# Computed Variants of a Nanobody Against a Restriction Endonuclease Subunit S

Target, restriction endonuclease subunit S from Bacteroidales (possibly one domain of it): MEQWKEYKLSDILSIVSGFAYKGEYLGKGESLLLGMGCVSYSELFLEKGMRPYAGEFPERYSVEAGDIVLATRQQSDNLPILGMPAIVPQKFKGKKMVFGANLYKVVPKSPEFPIDYIYWLLKTPAYIRHIRSCQTGTTVRMITKANIEDYAFMCPCKEQRNQISKLLWDIEMKIVLNRRINDNLMPTYYA

Starting binder, a nanobody, numbered like the target by simple position along the chain: QVQLQESGGGLVQAGGSLTLSCAVSGLTFSKYIMGWFRQAPGKEREFVAAISWDGDSTYYTDSVKGRFTISRDNAKNTVFLQMNSLKPEDTAVYYCAALKSKLFYAILLPENIDYWGQGTQVTVSS

In silico complex, binder last:
């Protein structure tokens, strides 16, 4: 008989704050700054949320391809992105990148819970309900690291986690491929 | 200099078997996700199979599940594809692929691949 085990997010990951960047350095430079516009409710990552950045930043605020970032706030209930994840695409491997103060970064604690699984864990209805129950603010919704880290969940064994990841990623990558085929049929310069 | 060298391709009758090998040099092999892709004439290069850094996880496209087995030997820097019950639709050039990534399933997209082999022809006759 398989045994599901209870965890908190703090058991398997750390949440780190983003960089308080200076607006005068936006729009220029060789680094890429990730803003909240990278996060969506349905897509893995929105490249439109990245902006060139010319300023210096401490290494601890860097982000790499494959990292998960989370929205720290939500400015419209019509775009319910609070606490939602985005995963940085492989195409940006090798780019110097920084995540801004409107994002958190997820840092896994163990290979037992890889990024492949953590991403989908943060997409579950139970996680979303937890974020909603502890969000603050009336016009601009916000969520703290501690409230994210306090999310409690039941988790299957490693083998079952891997099977869930296989299924969900197979579906997601087919969706990504289909969007790219459709994008190639419709030019990006639509006016 | 990174090199991925495939071998083991050839002509085989339907229902037959082949083992493809890919010898890898110029990288720290245990840090890479390894995979096999194939490309039939006039078609896009498509994913076939992948194996994680340590070999603990594998993934297969639906059309080869139960017939193909990917494996790796990190001591010999080699990845293998055992192909059984071959069908004419398996006819293609087979490419070894290497990807250094935190995300195993990033290997499913050919644009993510860091290094490709030169390919080996597999032809399955009816």
């Amino acid at each position: 008989m398989e045994q599901w085990k209870e965890y908190k997010l703090s058991d398997i990951l750390s949440i780190v704050s983003g960089f308080a960047y200076k607006g005068e350095y936006l729009g220029k430079g060789e680094s890429l700054l990730l803003g909240m516009g990278c996060v969506s409710y349905s897509e893995l990552f929105l490249e439109k949320g990245m902006r060139p950045y010319a300023g210096e930043f401490p290494e601890r605020y860097s982000v790499e391809a494959g990292d998960i970032v989370l929205a720290t706030r939500q400015q419209s209930d019509n775009l319910p992105i609070l606490g939602m994840p985005a995963i940085v695409p492989q195409k940006f491997k090798g780019k110097k990148m920084v995540f801004g103060a409107n994002l958190y970064k997820v840092v896994p604690k163990s290979p037992e819970f890889p990024i492949d699984y953590i991403y989908w864990l943060l997409k579950t209805p139970a996680y979303i309900r937890h974020i909603r129950s502890c969000q603050t603010g009336t016009t601009v919704r916000m969520i703290t690291k501690a409230n994210i880290e306090d999310y409690a969940f039941m988790c299957p064994c490693k083998e079952q986690r891997n099977q869930i990841s296989k299924l969900l990623w197979d579906i997601e990558m087919k969706i990504v491929l289909n969007r790219r085929i459709n994008d190639n049929l419709m030019p990006t310069y639509y006016a | 200099q990174v090199q991925l060298q495939e071998s083991g391709g050839g002509l085989v009758q339907a229902g037959g078997s082949l083992t493809l090998s890919c010898a890898v040099s110029g990288l720290t092999f245990s840090k890479y996700i390894m995979g096999w892709f194939r490309q039939a004439p006039g078609k896009e290069r498509e994913f076939v199979a992948a194996i994680s850094w340590d070999g603990d996880s594998t993934y297969y496209t639906d059309s080869v599940k139960g017939r193909f087995t990917i494996s790796r030997d990190n001591a010999k820097n080699t990845v293998f594809l055992q192909m059984n019950s071959l069908k004419p639709e398996d006819t293609a050039v087979y490419y070894c692929a290497a990807l250094k990534s935190k995300l195993f399933y990033a290997i499913l997209l050919p644009e993510n691949i860091d290094y490709w082999g030169q390919g080996t022809q597999v032809t399955v006759s009816s």

Every structure and every outcome below is computed, not measured: an interface score from a structure prediction model, rather than a laboratory assay, decided whether a variant was called superior or inferior to the baseline, the best design so far.

## CDR3 at M173, D116 and W169

The first variant carried the mutation L108→I in the binder's CDR3, and by the score it was level with the baseline, which stayed as it was. L108 had rested against the target's M173, and I108 did the same. Nearby, the binder's L99 gained contact with the target's Q90 while A106 lost it. Leucine and isoleucine are similar in size and both greasy, which probably explains why so little changed.

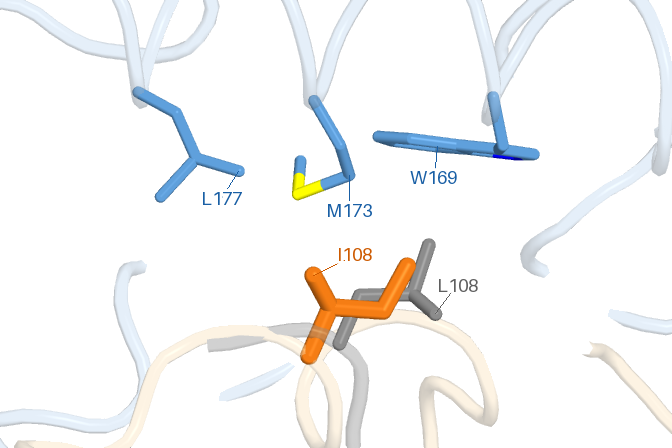
Close-up of L108→I near the target's W169, M173 and L177, with the old side chain in gray, the new one in orange and the target's residues in blue. Only one of the repeated predictions is pictured each time, with dashes for its possible hydrogen bonds; only those that persist from model to model count as bonds in the text.

The next variant combined Y105→N/L108→M, both in CDR3. It was inferior by the score. In the baseline, the Y105 side chain lay against the target's D116, S165, K166 and W169 and hydrogen-bonded to the backbone of K166. N105 kept the backbone hydrogen bond to D116 and added one from its side chain, but touched only W169 otherwise. M108 reached W169 as well as M173, and the binder's S57 gained a hydrogen bond to N162. The loss of tyrosine's broad contact may have outweighed these gains, though the two mutations were not separated.

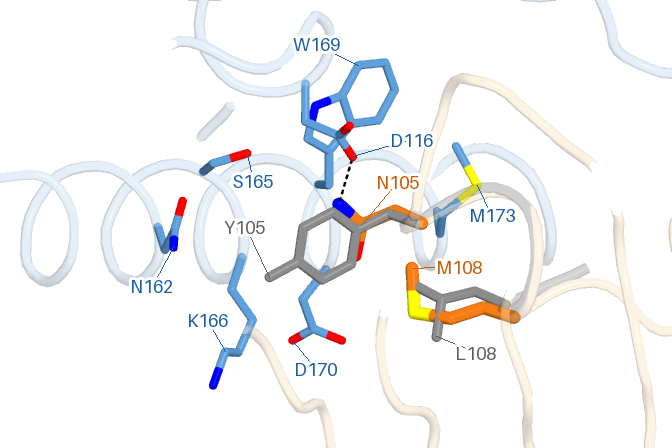
Close-up of Y105→N and L108→M, with the target's D116, N162, S165, K166, W169, D170 and M173 drawn.

T58→I/Y105→S paired a CDR2 mutation with another replacement at 105. This variant was superior by the score, so both mutations passed into the baseline. S105 made the same contacts N105 had made: backbone and side-chain hydrogen bonds to D116, and packing against W169. The backbone hydrogen bond at position 58 moved from K166 to N162, while the binder's Y60 formed a new one to K166. Y59 gave up its hydrogen bond and packing at D170 but reached N162, L103 gained I115, and L108 left M173. Because asparagine and serine at 105 had matching contacts, that position alone does not explain the result; the rearrangement around CDR2 may have contributed.

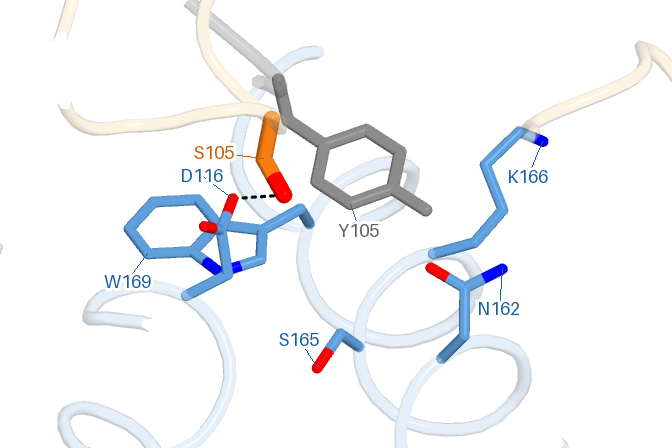
Close-up of Y105→S, with the target's D116, N162, S165, K166 and W169 drawn.

## K102 at the E64–D67 stretch

K102→W, a single CDR3 mutation, was far inferior by the score, and the baseline was unchanged. K102 had formed salt bridges with the target's E64 and D67 and lain against G66, D67 and I115. With tryptophan there, the model no longer placed the binder confidently, so no replacement contacts could be read. The likely reason is charge: tryptophan is large and neutral, and cannot answer two acidic residues as lysine does.

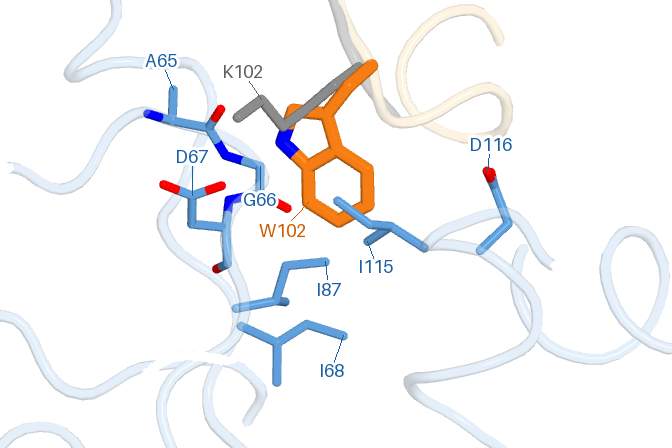
Close-up of K102→W laid onto the earlier design's pose, with the target's A65, G66, D67, I68, I87, I115 and D116 drawn.

## CDR2 and the middle of CDR3

In CDR2, S52→N was tested by itself. The variant was superior by the score, and N52 was carried forward. Neither the old serine nor the new asparagine held a lasting contact with the target, so the interface contacts offer no explanation. An effect within the binder is possible, but nothing here demonstrates one.

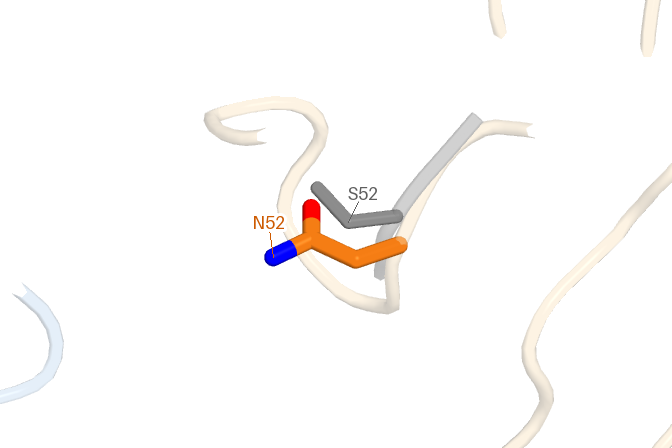
Close-up of S52→N, where no target residue is close enough to be drawn.

Position 105 was then revisited with S105→R. By the score, this variant was far inferior to the baseline, which kept its serine. S105 had used both backbone and side chain to hydrogen-bond with the target's D116, and had also touched W169. The arginine variant had no reliably predicted placement. Its positive charge should not in itself clash with D116, so its much greater size is the more plausible difficulty.

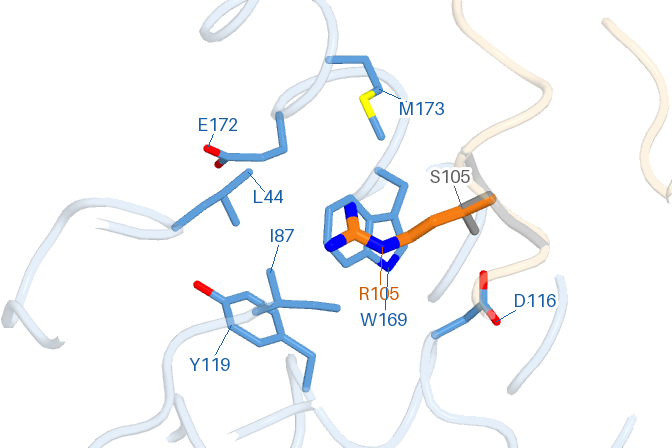
Close-up of S105→R laid onto the earlier design's pose, with the target's L44, I87, D116, Y119, W169, E172 and M173 drawn.

D56→Y/I113→W changed one residue in CDR2 and one in CDR3. Far inferior by the score, the variant was set aside. D56 had formed a salt bridge with the target's K158, whereas I113 had no lasting contact with the target. Once both were replaced, the predicted placement became unreliable. Tyrosine cannot supply the negative charge that paired with K158, which may be part of the reason; the bulky tryptophan at 113 could equally have contributed.

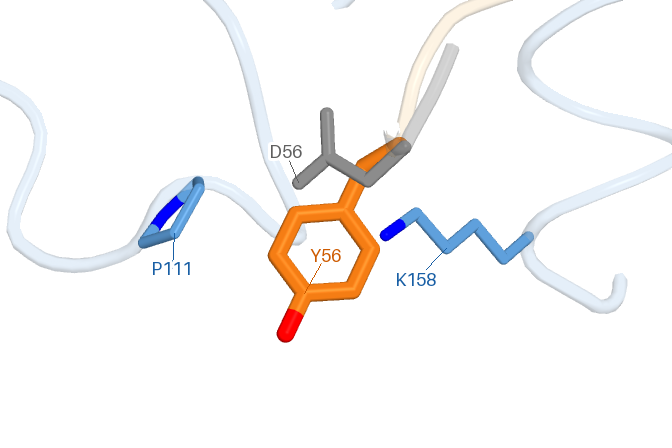
Close-up of D56→Y laid onto the earlier design's pose, with the target's P111 and K158 drawn.

With Y59→R/L99→I, the CDR2 tyrosine became a charged residue and a CDR3 leucine became isoleucine. The variant was inferior by the score. R59 gained side-chain hydrogen bonds to both the backbone and side chain of the target's N162, and lay against K166 and W169. I99 now touched Q90, where L99 had made only marginal contact with K93. Yet the pose shifted: the backbone hydrogen bonds from I58 to N162 and from Y60 to K166 disappeared, as did K102's packing against E64. The binder's K65 also came near K166. Crowding positive charge around K166 is one plausible cost.

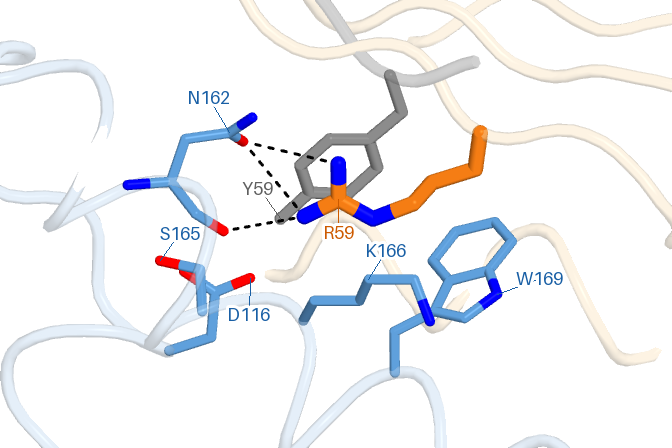
Close-up of Y59→R, with the target's D116, N162, S165, K166 and W169 drawn.

## The later part of CDR3 at Q90, M173 and D170

L109→S/N112→R altered two neighboring parts of CDR3, and the result was far inferior by the score. Beforehand, L109 had rested against the target's M173 and N112 against Q90. Neither new side chain could be assigned contacts, because the variant lacked a dependable pose. Serine offers much less greasy surface to M173 than leucine, a likely drawback, but the larger, charged arginine at 112 may have mattered as well.

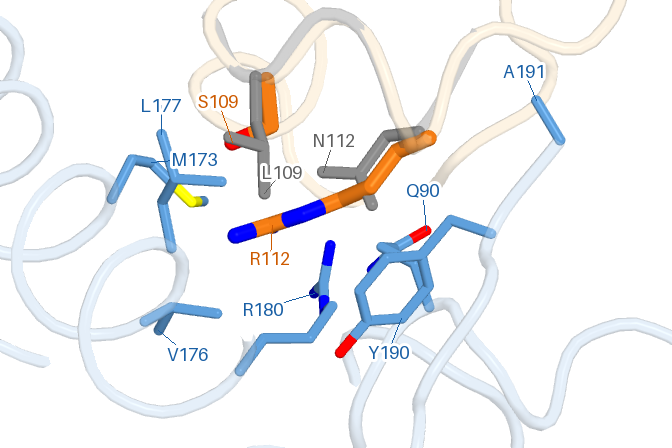
Close-up of N112→R and L109→S laid onto the earlier design's pose, with the target's Q90, M173, V176, L177, R180, Y190 and A191 drawn.

N112→T isolated position 112. The variant was inferior by the score, and asparagine stayed in the baseline. Threonine still packed against the target's Q90, as asparagine had. Around it, L108 exchanged contact with D170 for contact with M173, and K102 lost its packing against E64. Threonine lacks asparagine's polar amide, which may suit Q90 less well, but the direct contact was kept and the cause remains uncertain.

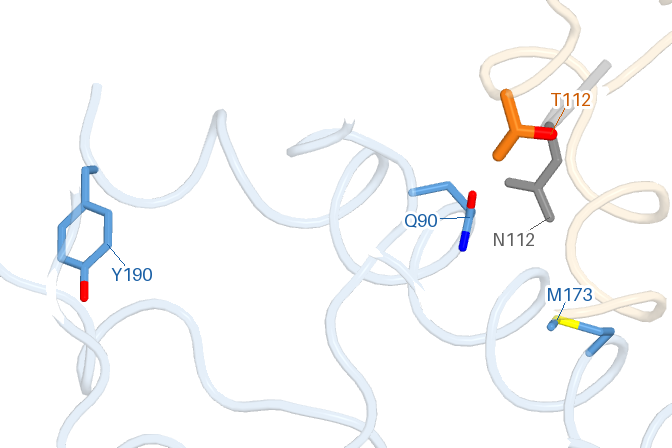
Close-up of N112→T, with the target's Q90, M173 and Y190 drawn.

Y59→Q/L108→R joined a CDR2 mutation to one in CDR3. By the score, it too was inferior. Y59 had covered the target's N162 and K166; Q59 touched only K166. L108 had lain against K166, W169 and D170, while R108 formed a salt bridge with D170 but sat close to K166, which carries the same charge. I58's backbone hydrogen bond to N162 and K102's packing against E64 were also lost. Repulsion between R108 and K166 may have offset the attraction to D170, though the change at 59 cannot be excluded.

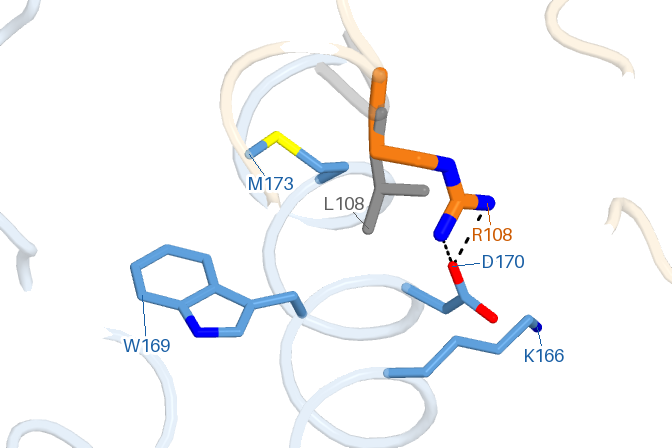
Close-up of L108→R, with the target's K166, W169, D170 and M173 drawn.

L109→V/D114→I revisited the M173 contact and changed an acidic residue near the end of CDR3. The variant was far inferior by the score. L109 had packed against the target's M173, and D114 had formed a salt bridge with K93. No trustworthy pose remained to show what V109 or I114 did. Isoleucine cannot pair with K93 through charge, a probable loss, while valine's smaller side chain may also have counted.

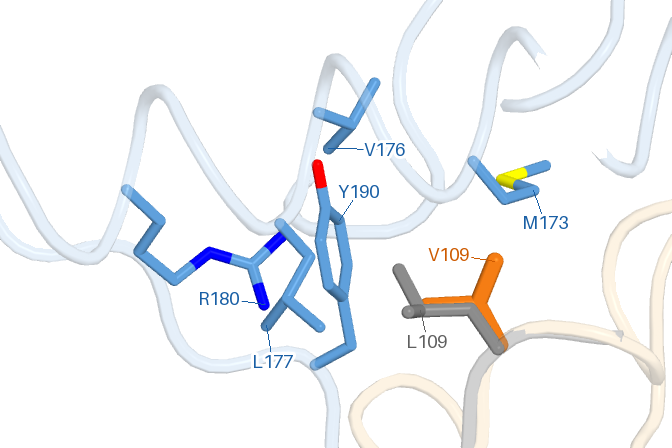
Close-up of L109→V laid onto the earlier design's pose, with the target's M173, V176, L177, R180 and Y190 drawn.

## CDR3 at I87, Q90 and R180

L103→I/E111→D made two conservative-looking mutations in CDR3, yet the variant was far inferior by the score. L103 had touched the target's I87, I115, D116 and W169, and E111 had formed a salt bridge with R180. The new placement was too uncertain to yield contacts. Aspartate keeps the negative charge but is shorter, and isoleucine is shaped differently from leucine; either difference might matter, and this pair does not say which.

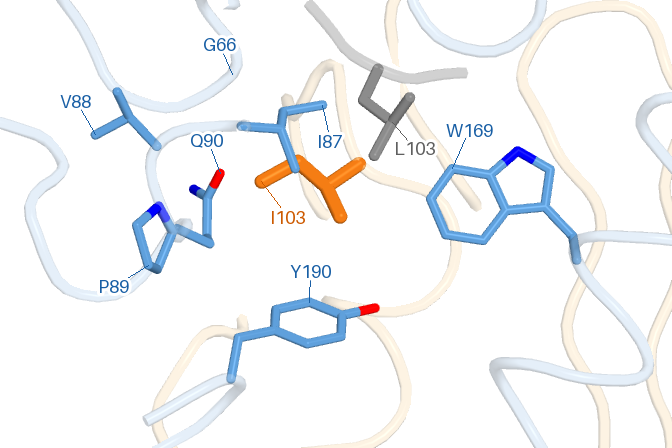
Close-up of L103→I, with the target's G66, I87, V88, P89, Q90, W169 and Y190 drawn.

E111→A/N112→W replaced adjacent CDR3 residues and was far inferior by the score. The baseline had E111 in a salt bridge with the target's R180 and N112 against Q90. Those contacts could not be traced in the variant, whose pose was unreliable. Alanine removes the charge that met R180, which probably hurt, but the much larger tryptophan was introduced at the same time.

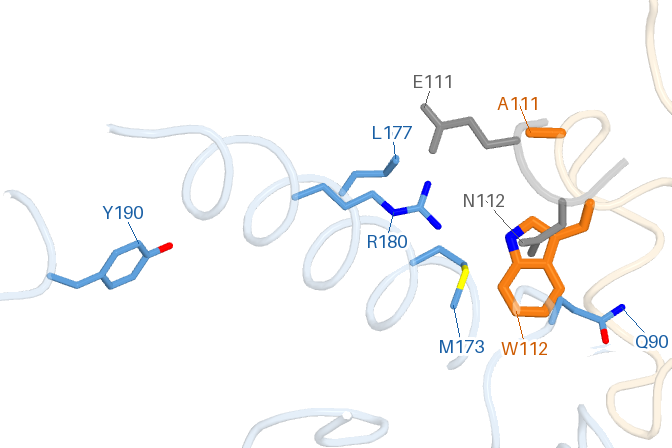
Close-up of N112→W and E111→A, with the target's Q90, M173, L177, R180 and Y190 drawn.

L103→F/N112→S brought an aromatic ring to 103 and a smaller polar residue to 112. It was far inferior by the score, so L103 and N112 remained. The former had contacted the target's I87, I115, D116 and W169; the latter, Q90. Again the model gave no placement firm enough for reading new contacts. Serine's smaller size may have weakened the fit at Q90, but the contribution of phenylalanine is unresolved.

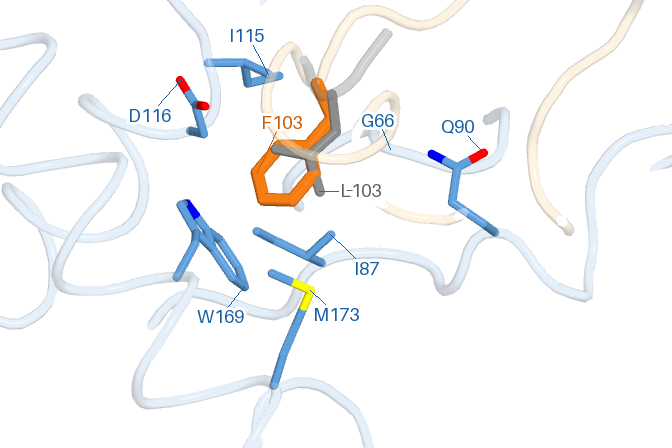
Close-up of L103→F, with the target's G66, I87, Q90, I115, D116, W169 and M173 drawn.

## Positions 57, 103 and 104

S57→E/F104→Y placed an acidic residue in CDR2 and a hydroxyl-bearing ring in CDR3. The variant was inferior by the score. S57 had only grazed the target's N162, and E57 packed against it more fully. Position 104 kept its backbone hydrogen bond to D116. Elsewhere, I58 lost its backbone hydrogen bond to N162, Y59 its contact with N162, and L108 its contact with K166. These changes do not reveal a clear cause.

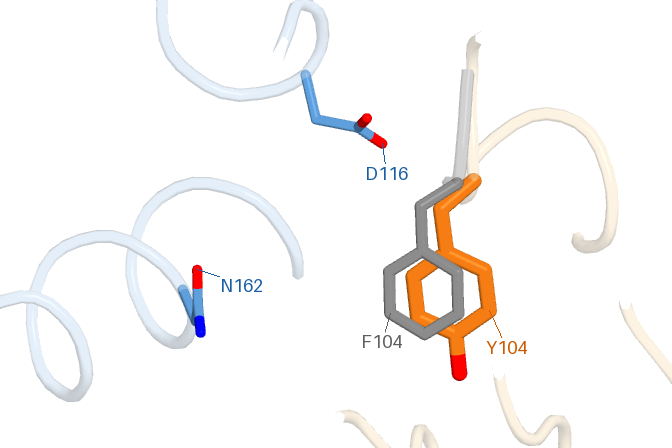
Close-up of F104→Y, with the target's D116 and N162 drawn.

S57→N/L103→Y again joined CDR2 to CDR3. Superior by the score, this variant replaced the baseline, with both mutations retained. N57 packed against the target's N162. Y103 kept all of L103's contacts, with I87, I115, D116 and W169, and added G66; K102 also gained G66. The same three contacts were lost as with E57/Y104, so those losses do not by themselves predict an inferior score. Tyrosine's larger aromatic surface plausibly helped at 103, but N57 may share the credit.

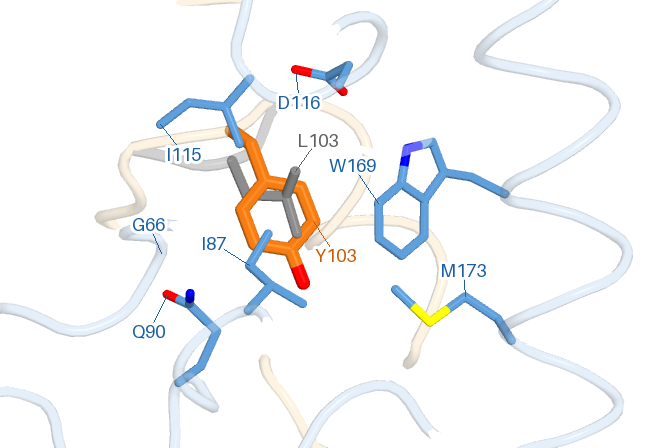
Close-up of L103→Y, with the target's G66, I87, Q90, I115, D116, W169 and M173 drawn.

## The final design

The overall best design carried S52→N/S57→N/T58→I/L103→Y/Y105→S. It was far superior to the starting binder by the score, and its interface was predicted with confidence.

Final binder: QVQLQESGGGLVQAGGSLTLSCAVSGLTFSKYIMGWFRQAPGKEREFVAAINWDGDNIYYTDSVKGRFTISRDNAKNTVFLQMNSLKPEDTAVYYCAALKSKYFSAILLPENIDYWGQGTQVTVSS

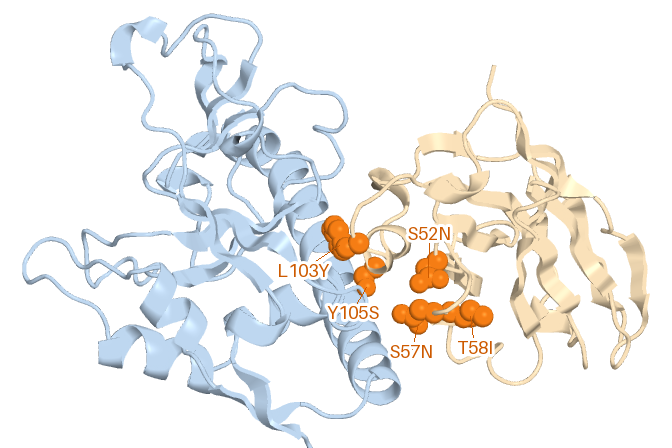
The whole final complex, with the target in pale blue, the binder in pale orange and the side chains that differ from the start shown as orange spheres.

## What this target wants from a binder

The predictions favor a CDR3 that matches charge at its edges and offers greasy or aromatic surface between them. K102 is the clearest case: it faces E64 and D67, and its replacement by tryptophan alone was far inferior. Acidic residues are favored at 56, 111 and 114, opposite K158, R180 and K93, although each was changed only alongside another residue. Even the shorter aspartate at 111 appeared in a far inferior pair.

At 103, tyrosine is favored for its contacts with G66, I87, I115, D116 and W169, with the caveat that it arrived with N57. Leucine is favored at 109 against M173; serine and valine both failed to improve the score there, but always in pairs. Position 108 tolerated isoleucine early on, whereas arginine near K166 is a doubtful choice.

A small polar residue suits 105. Serine hydrogen-bonds to D116, and arginine alone was far inferior; asparagine made similar contacts in an inferior pair, so contacts there are not the whole story. At 112, asparagine is favored beside Q90: threonine alone was inferior, and arginine, tryptophan and serine all appeared in far inferior pairs.

In CDR2, Y59 is best kept near K166, since arginine and glutamine both came in inferior pairs. N57 beside N162 and I58 are favored only as parts of their pairs, while N52 helped alone without touching the target. The main things to avoid are losing a charge partner, adding positive charge around K166, and forcing bulk into position 105.